# Side-chain substitutions in a minibinder for an RloB-like protein

The target is an RloB-like protein from Spirochaetota, possibly a single domain of it. Its binding site combines an exposed β-strand, nonpolar patches on the neighboring helices, and several arginines.

Target sequence: MARKRISQQPRQTILLVTATEAEALYFSQMRKDCRYSNMTVVWEQDCKDLSALINLASRMRNAGNYSSVWVVFGLADLGVSPEQVSKLLAHAEQKKVKLAWNNPSLPLWYLLHLQAPKGFVQDPNMIESALAKQFPSFSSDASYLLGDGMNLHLRLYSAKSKAAVNASSYNALVAGKLGLAPTNIVGMLNDITEICGLADLTHNQKQLGLNKKNG

Starting binder, 68 residues: MSFDLAEFLRSIAEQINELRREARRTGDKEGFRRRAEEVIEEYYRRSGIKIFPSLDVEELERDEEEAR

This is the structural model for those sequences.
Amino acid sequence: MARKRISQQPRQTILLVTATEAEALYFSQMRKDCRYSNMTVVWEQDCKDLSALINLASRMRNAGNYSSVWVVFGLADLGVSPEQVSKLLAHAEQKKVKLAWNNPSLPLWYLLHLQAPKGFVQDPNMIESALAKQFPSFSSDASYLLGDGMNLHLRLYSAKSKAAVNASSYNALVAGKLGLAPTNIVGMLNDITEICGLADLTHNQKQLGLNKKNG
Amino acid sequence: MSFDLAEFLRSIAEQINELRREARRTGDKEGFRRRAEEVIEEYYRRSGIKIFPSLDVEELERDEEEAR
Repeated sequence: MARKRISQQPRQTILLVTATEAEALYFSQMRKDCRYSNMTVVWEQDCKDLSALINLASRMRNAGNYSSVWVVFGLADLGVSPEQVSKLLAHAEQKKVKLAWNNPSLPLWYLLHLQAPKGFVQDPNMIESALAKQFPSFSSDASYLLGDGMNLHLRLYSAKSKAAVNASSYNALVAGKLGLAPTNIVGMLNDITEICGLADLTHNQKQLGLNKKNG
Repeated sequence: MSFDLAEFLRSIAEQINELRREARRTGDKEGFRRRAEEVIEEYYRRSGIKIFPSLDVEELERDEEEAR
């Protein structure tokens, strides 16, 4: 029998409450690909109100006793401005809910795996067009992630460190113009690593282009 | 929201954990995934809330806290 762990603290858990099904599907791919067994992803249909998502996440935190809770959203998906997000940061903090956003939406994070934008990009269609060059059937709809994009997280994984650097560069480029960094997804990814540990991709070595190693 | 969220989370977790325990006894990992997805879809249809839990059969050994 495996050695009994010395448990002085409860196992930490993390909850992601997403504004869209596409966000939930992407982070569910991440959960599966990295074997983040203590991460839970939830999506509520038809919730377009950031304050309502924060309140739901807070209630779920208490009901499920989660150690860390994030609301994940795109500003364009919820129709909110950077100013509106900034005004809700204190409210979220008071409820012990963290906010992870992309402006305009999650496809920005995918694009950052490929390049850092050279100027502010507000138009989701421009982001989709750029992504379609690498992923010809790309769409921001959940249907893409259920079909041709079912392994998108894994296909992007080798560029994850590059994406973080590009996010930092892009945030620095546009932060003064917007009053809010266009993405803080990296902060959430760091928290996921802290709570879930290092990614375990051993069951995906073939797709990552890694040969099976002896020993 | 008027329905009992804590009971919702507990109920779906219990059903998935029951399926996982059965899969551990039988070795049927694909059957677990399929049946767990059916439970998730039923709860989604009733509530509008879709949960994306672990579908790893071995998670029960590490998730004792979730059963409480």

All structures and binding outcomes described here are computed predictions, and none has been measured experimentally.

In the starting model, binder residues 48 to 52 run alongside the target strand, making backbone hydrogen bonds to target V41, W43 and Q45. The binder's first helix rests on target R59, M60 and A63, while acidic residues in and just before its third helix pair with target R11, R31 and R35. Each candidate is made from, and compared with, the best design so far, called the template.

1. Taken on its own, S54N is predicted to disfavor binding. Binder S54 lies in a loop and only grazes target R31 and S37; asparagine keeps just the slight contact with R31. The larger side chain may suit the loop less well, but such faint contacts do not explain the loss. The template keeps serine.

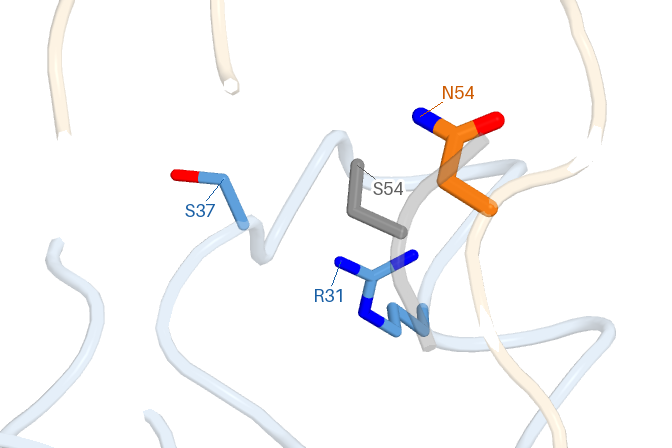
S54N beside target R31 and S37, with the old side chain in gray, the new one in orange and target residues in blue. Dashes in these pictures mark polar contacts in a single prediction; some don't hold up in repeat predictions, and the text doesn't count them.

2. For this binder, F52T is predicted to hinder binding severely. From the binder's strand, F52 packs against target A24, S28 and V41 while its backbone hydrogen-bonds to V41. With threonine, the binder cannot be placed reliably. A small polar side chain probably cannot cover the surface occupied by the ring, so F52 stays.

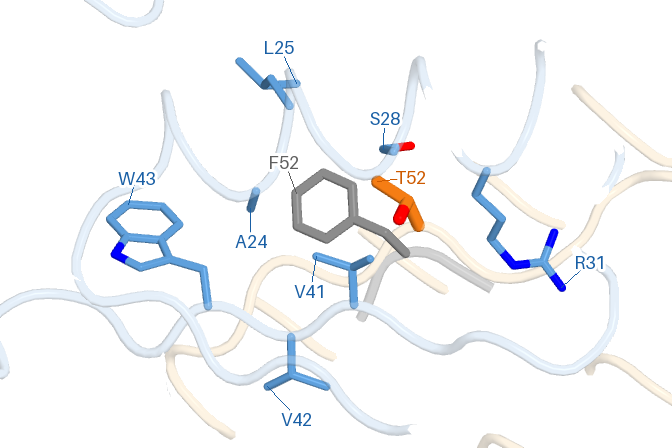
F52T laid onto the template's pose, with target A24, L25, S28, R31, V41, V42 and W43.

3. D56M reads as a loss for predicted binding. Binder D56, in the loop before the third helix, forms a salt bridge with target R35. Methionine has no charge with which to replace it, and the candidate's position on the target becomes uncertain. The charge pair may help hold this loop in place. The substitution is dropped.

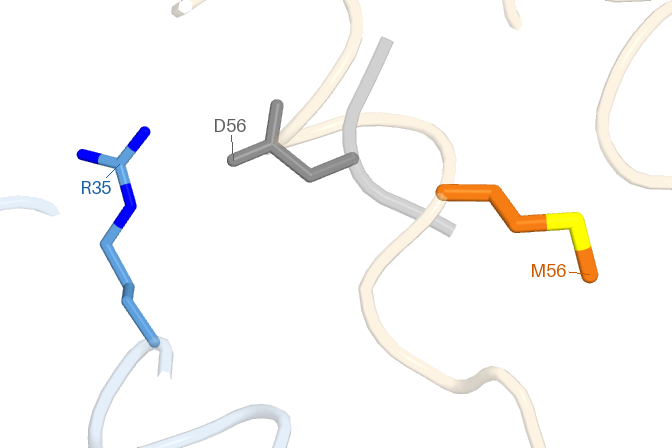
D56M with target R35.

4. Carrying E65D, the modelled complex appears about as stable as that of the template. Position 65 lies on the binder's third helix, and neither acid makes a persistent contact with the target. Shortening the side chain while keeping its charge evidently changes little, and the template remains as it is.

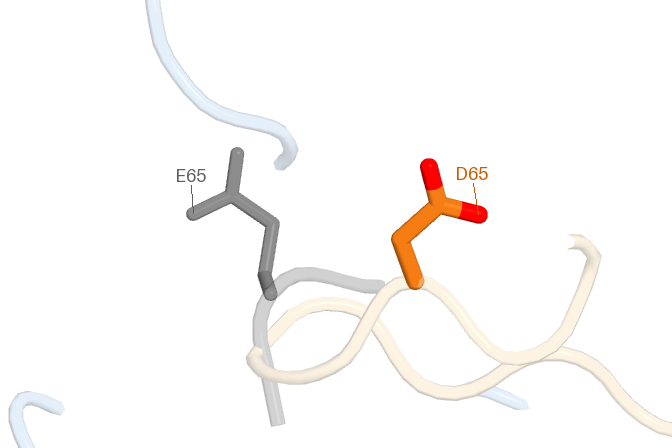
E65D with the template laid onto the new pose and no target residue close enough to draw.

5. Taken on its own, I49T appears to disfavor binding in the model. Binder I49 sits in the strand and lies against target E44; the threonine candidate has no dependable pose. Threonine retains the β-branching that suits a strand, so the likelier cause is its smaller, more polar surface. Isoleucine is retained.

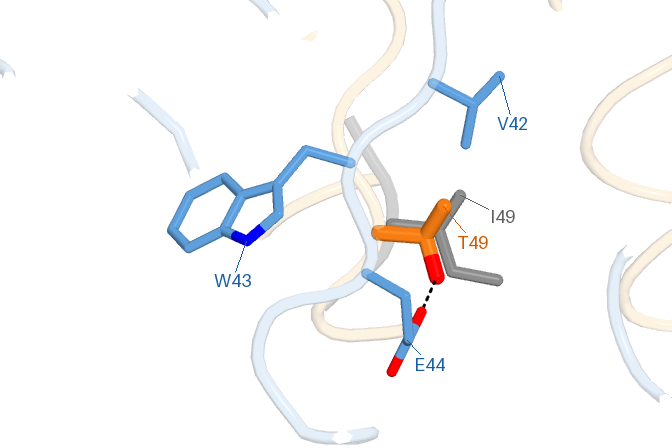
I49T with target V42, W43 and E44.

6. For this binder, L5P is predicted to help binding. Binder L5, at the start of the first helix, packs against target R59 and M60, whereas proline makes no lasting contact. The binder shifts: its D4 gains a salt bridge to target R59, and its A6 moves from target A63 onto R59 and M60. Proline is often well tolerated in a helix's first turn, and the benefit may come from reseating its neighbors. This candidate becomes the template.

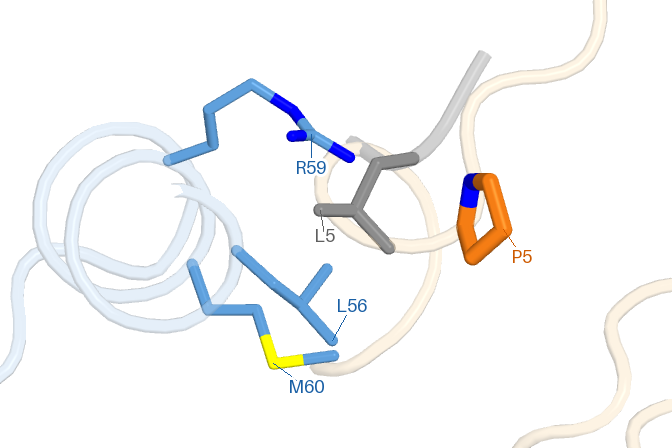
L5P with target L56, R59 and M60.

7. P53I reads as a large gain for predicted binding. Binder P53, just past the strand, has no steady partner. Isoleucine packs against target T40, and its backbone hydrogen-bonds to target R31. The pose shifts again, bringing binder F3 against target L56, with a backbone hydrogen bond to R59, and binder P5 against R59. Binder D4 and A6 lose the contacts they gained in candidate 6. Both the local packing and this distant rearrangement may contribute. P53I joins L5P in the template.

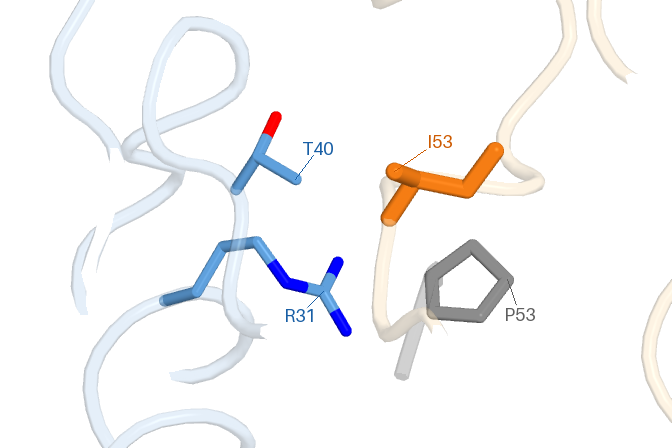
P53I with target R31 and T40.

8. Carrying P5G, the modelled complex appears far less stable than that of the template. Binder P5 now rests on target R59 and M60, and glycine holds neither contact. Binder F3 also loses target L56 and R59, and binder F8 loses M60, although F52 gains target L25. Glycine's flexibility and lack of a side chain plausibly loosen the start of the helix. Proline stays.

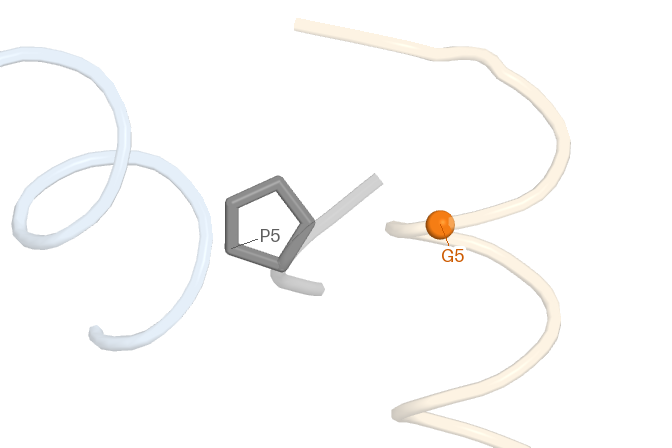
P5G with the template laid onto the new pose and no target residue near enough to show.

9. Taken on its own, A6D is predicted to disfavor binding strongly. In the first helix, binder A6 only brushes target A63. Aspartate instead brushes target R59 without forming a salt bridge, while binder F3 loses target L56 and R59, and binder P5 loses M60. The carboxylate seems to disturb its neighbors' packing and offer little in return. It is not carried forward.

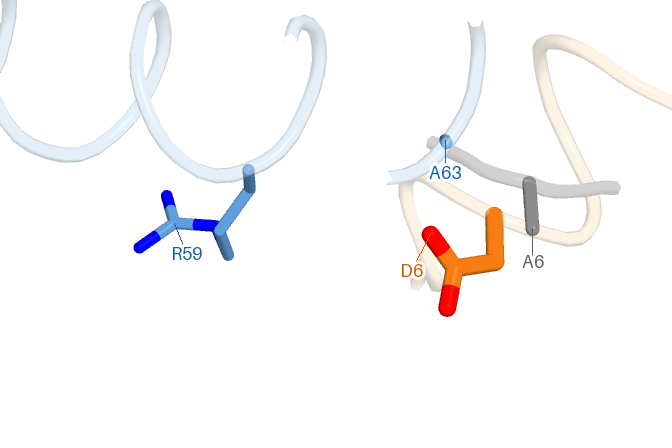
A6D with target R59 and A63.

10. For this binder, F8M is expected to hinder binding greatly. The ring of binder F8, in the first helix, lies against target M60, a contact methionine fails to maintain. The pose shifts, with binder D4 and A6 regaining their contacts from candidate 6 as F3 loses target L56 and R59, and P5 loses R59. Since methionine is also nonpolar, the ring's shape and rigidity probably matter. F8 is retained.

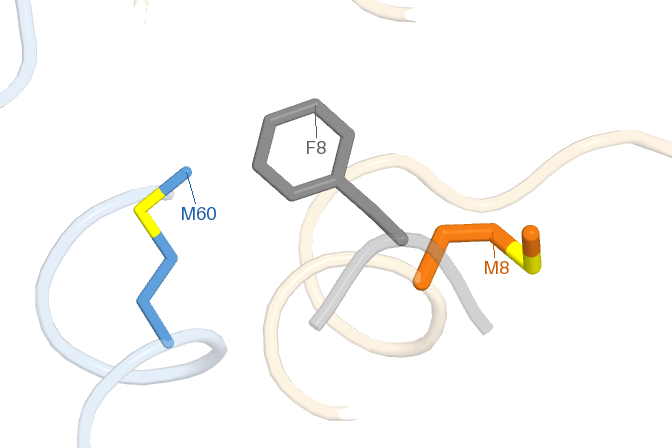
F8M with target M60.

11. I49V amounts to a loss for predicted binding. Binder I49 now touches target E44 and L56; valine, one carbon smaller, touches V42 and M60 instead. The binder's N-terminal contacts rearrange as in candidate 10, with F3 again displaced. Together with I49T, this suggests that the position needs the full nonpolar reach of isoleucine, which the template keeps.

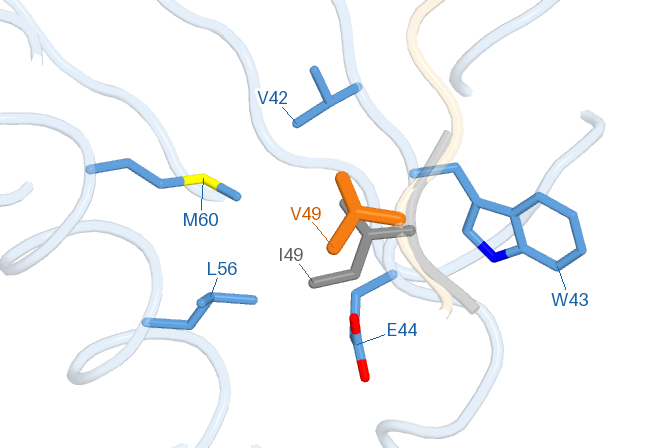
I49V with target V42, W43, E44, L56 and M60.

12. Carrying A6R+D63L, the modelled complex appears more stable than that of the template. In the first helix, binder R6 packs against target A63, which alanine scarcely reaches. In the third helix, binder D63 gives up its packing and salt bridge with target R11 and its hydrogen bond to S37, and leucine packs against target S37 and N38. Added packing may outweigh the lost polar bonds, but neither substitution is tested alone, so neither can take the credit. Both enter the template.

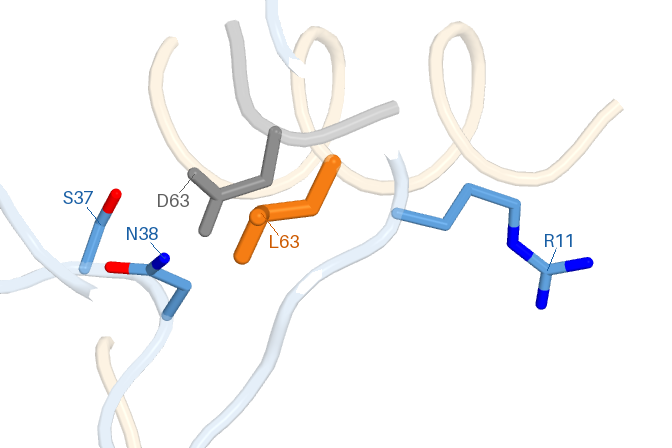
D63L with target R11, S37 and N38.

13. Taken on its own, E65R appears neutral for predicted binding. Neither glutamate nor arginine at this third-helix position engages the target consistently. Reversing the charge thus matters as little as shortening the side chain, as expected for a residue outside the interface. The template keeps E65.

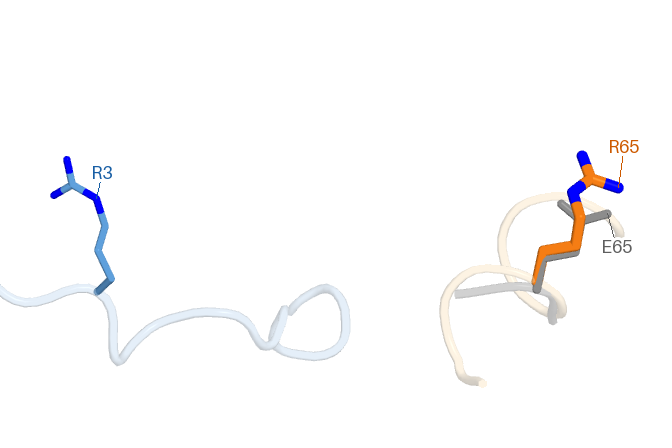
E65R with target R3.

14. For this binder, K50Y+S54Y is predicted to hinder binding severely. In the template, binder K50 pairs its backbone with target W43, and binder S54 lightly touches target R31. With both tyrosines, no reliable pose emerges. Bulky rings may crowd the strand or the loop after it, but their effects cannot be separated. Both are discarded.

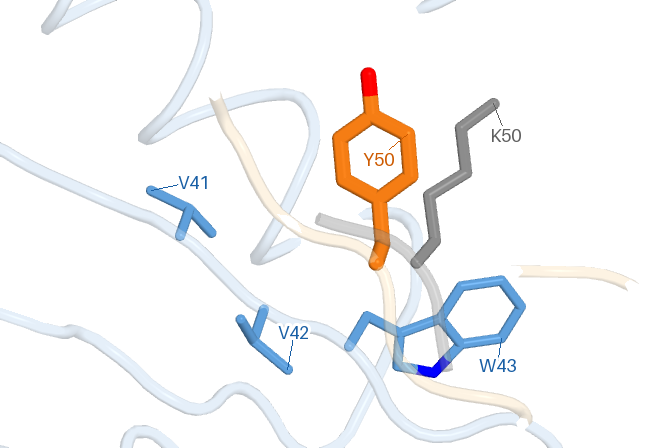
K50Y laid onto the template's pose, with target V41, V42 and W43.

15. L60P reads as a large loss for predicted binding. Binder L60 has no regular contact with the target, yet proline leaves the binder's placement uncertain. Proline lacks a backbone amide hydrogen and may distort the third helix, which presents binder E59 and L63 to the target. Its benefit at position 5 does not transfer to this helix, and leucine stays.

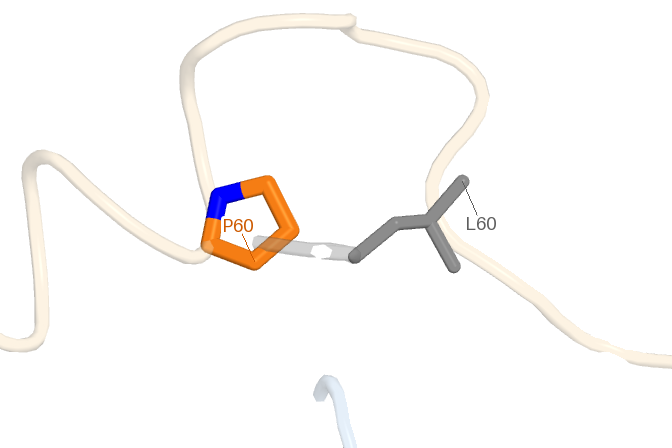
L60P laid onto the template's pose, with no target residue close enough to draw.

16. Carrying L60P+E65R, the modelled complex appears far less stable than that of the template. Neither third-helix position steadily touches the target beforehand, and afterward the binder again has no well-defined pose. Because E65R alone is about neutral and L60P alone is very damaging, proline is the probable cause. Neither is adopted.

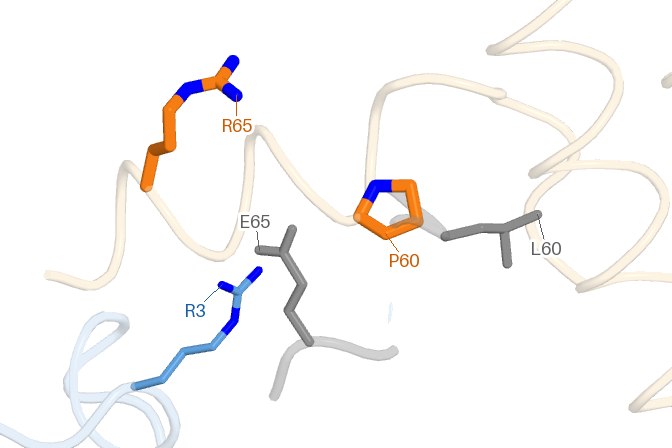
L60P+E65R laid onto the template's pose, with target R3.

17. Taken on its own, K50I is predicted to disfavor binding. Isoleucine preserves the strand's backbone hydrogen bond to target W43 and adds packing against that residue. Nearby, binder F52 gains target L25, but binder I49 loses target L56. That loss may reflect a less favorable seating of the strand, though the contacts do not settle the cause. Lysine is retained.

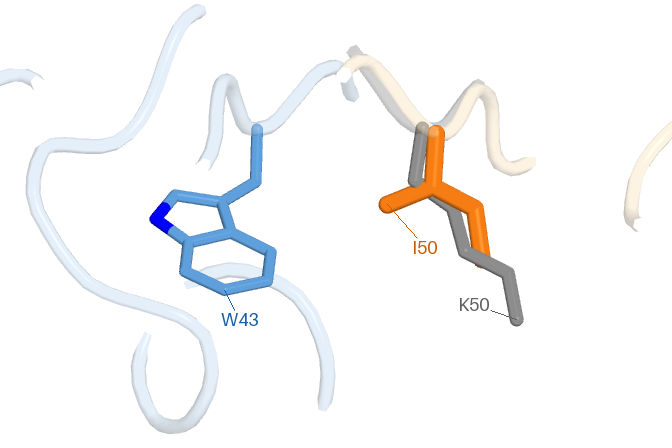
K50I with target W43.

The best design is candidate 12, which carries L5P+A6R+P53I+D63L. It is predicted to bind far better than the starting binder, and its interface is modelled with confidence.

Final sequence: MSFDPREFLRSIAEQINELRREARRTGDKEGFRRRAEEVIEEYYRRSGIKIFISLDVEELERLEEEAR

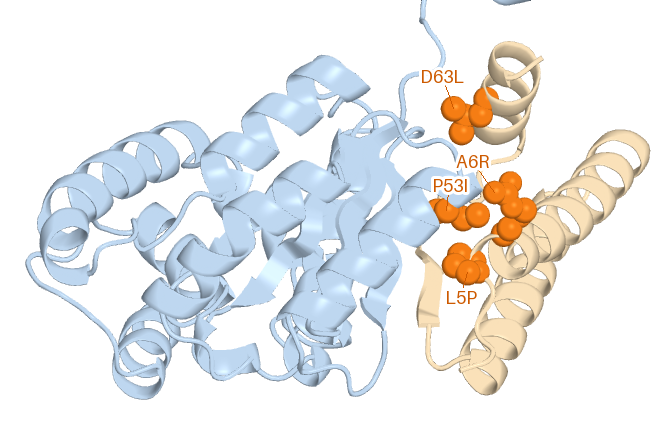
The whole final complex, with the target in pale blue, the binder in pale orange and the side chains that differ from the start as orange spheres.

The predictions favor a binder built around a strand that pairs with the target's own, through backbone hydrogen bonds from binder G48, K50 and F52 to target Q45, W43 and V41. Substantial nonpolar side chains support this pairing: isoleucine at 49 against target E44 and L56, phenylalanine at 52 against target A24, S28 and V41, and isoleucine at 53 against target T40. Binder Y44 and I51 also pack along this stretch, although neither is varied. Lysine at 50 and serine at 54 fare better than the replacements tried.

On the target helix bearing L56, R59, M60 and A63, the favored arrangement uses binder F3, P5, F8 and L9, a nonpolar cluster with a rigid residue at 5 and an aromatic ring at 8. Arginine at binder position 6 and leucine at 63 are favored as a pair. Acidic residues appear to suit the region near target R35, which pairs with binder D56 at the start and with binder E59 in the final model. Binder position 65 tolerates either charge.

The predictions argue against smaller side chains at binder positions 49 and 52, glycine at 5, aspartate at 6, methionine at 8 or 56, and proline at 60. Several unfavorable substitutions pull binder F3 away from target L56 and R59 without altering F3 itself, so each change is best judged by its effect on the whole interface.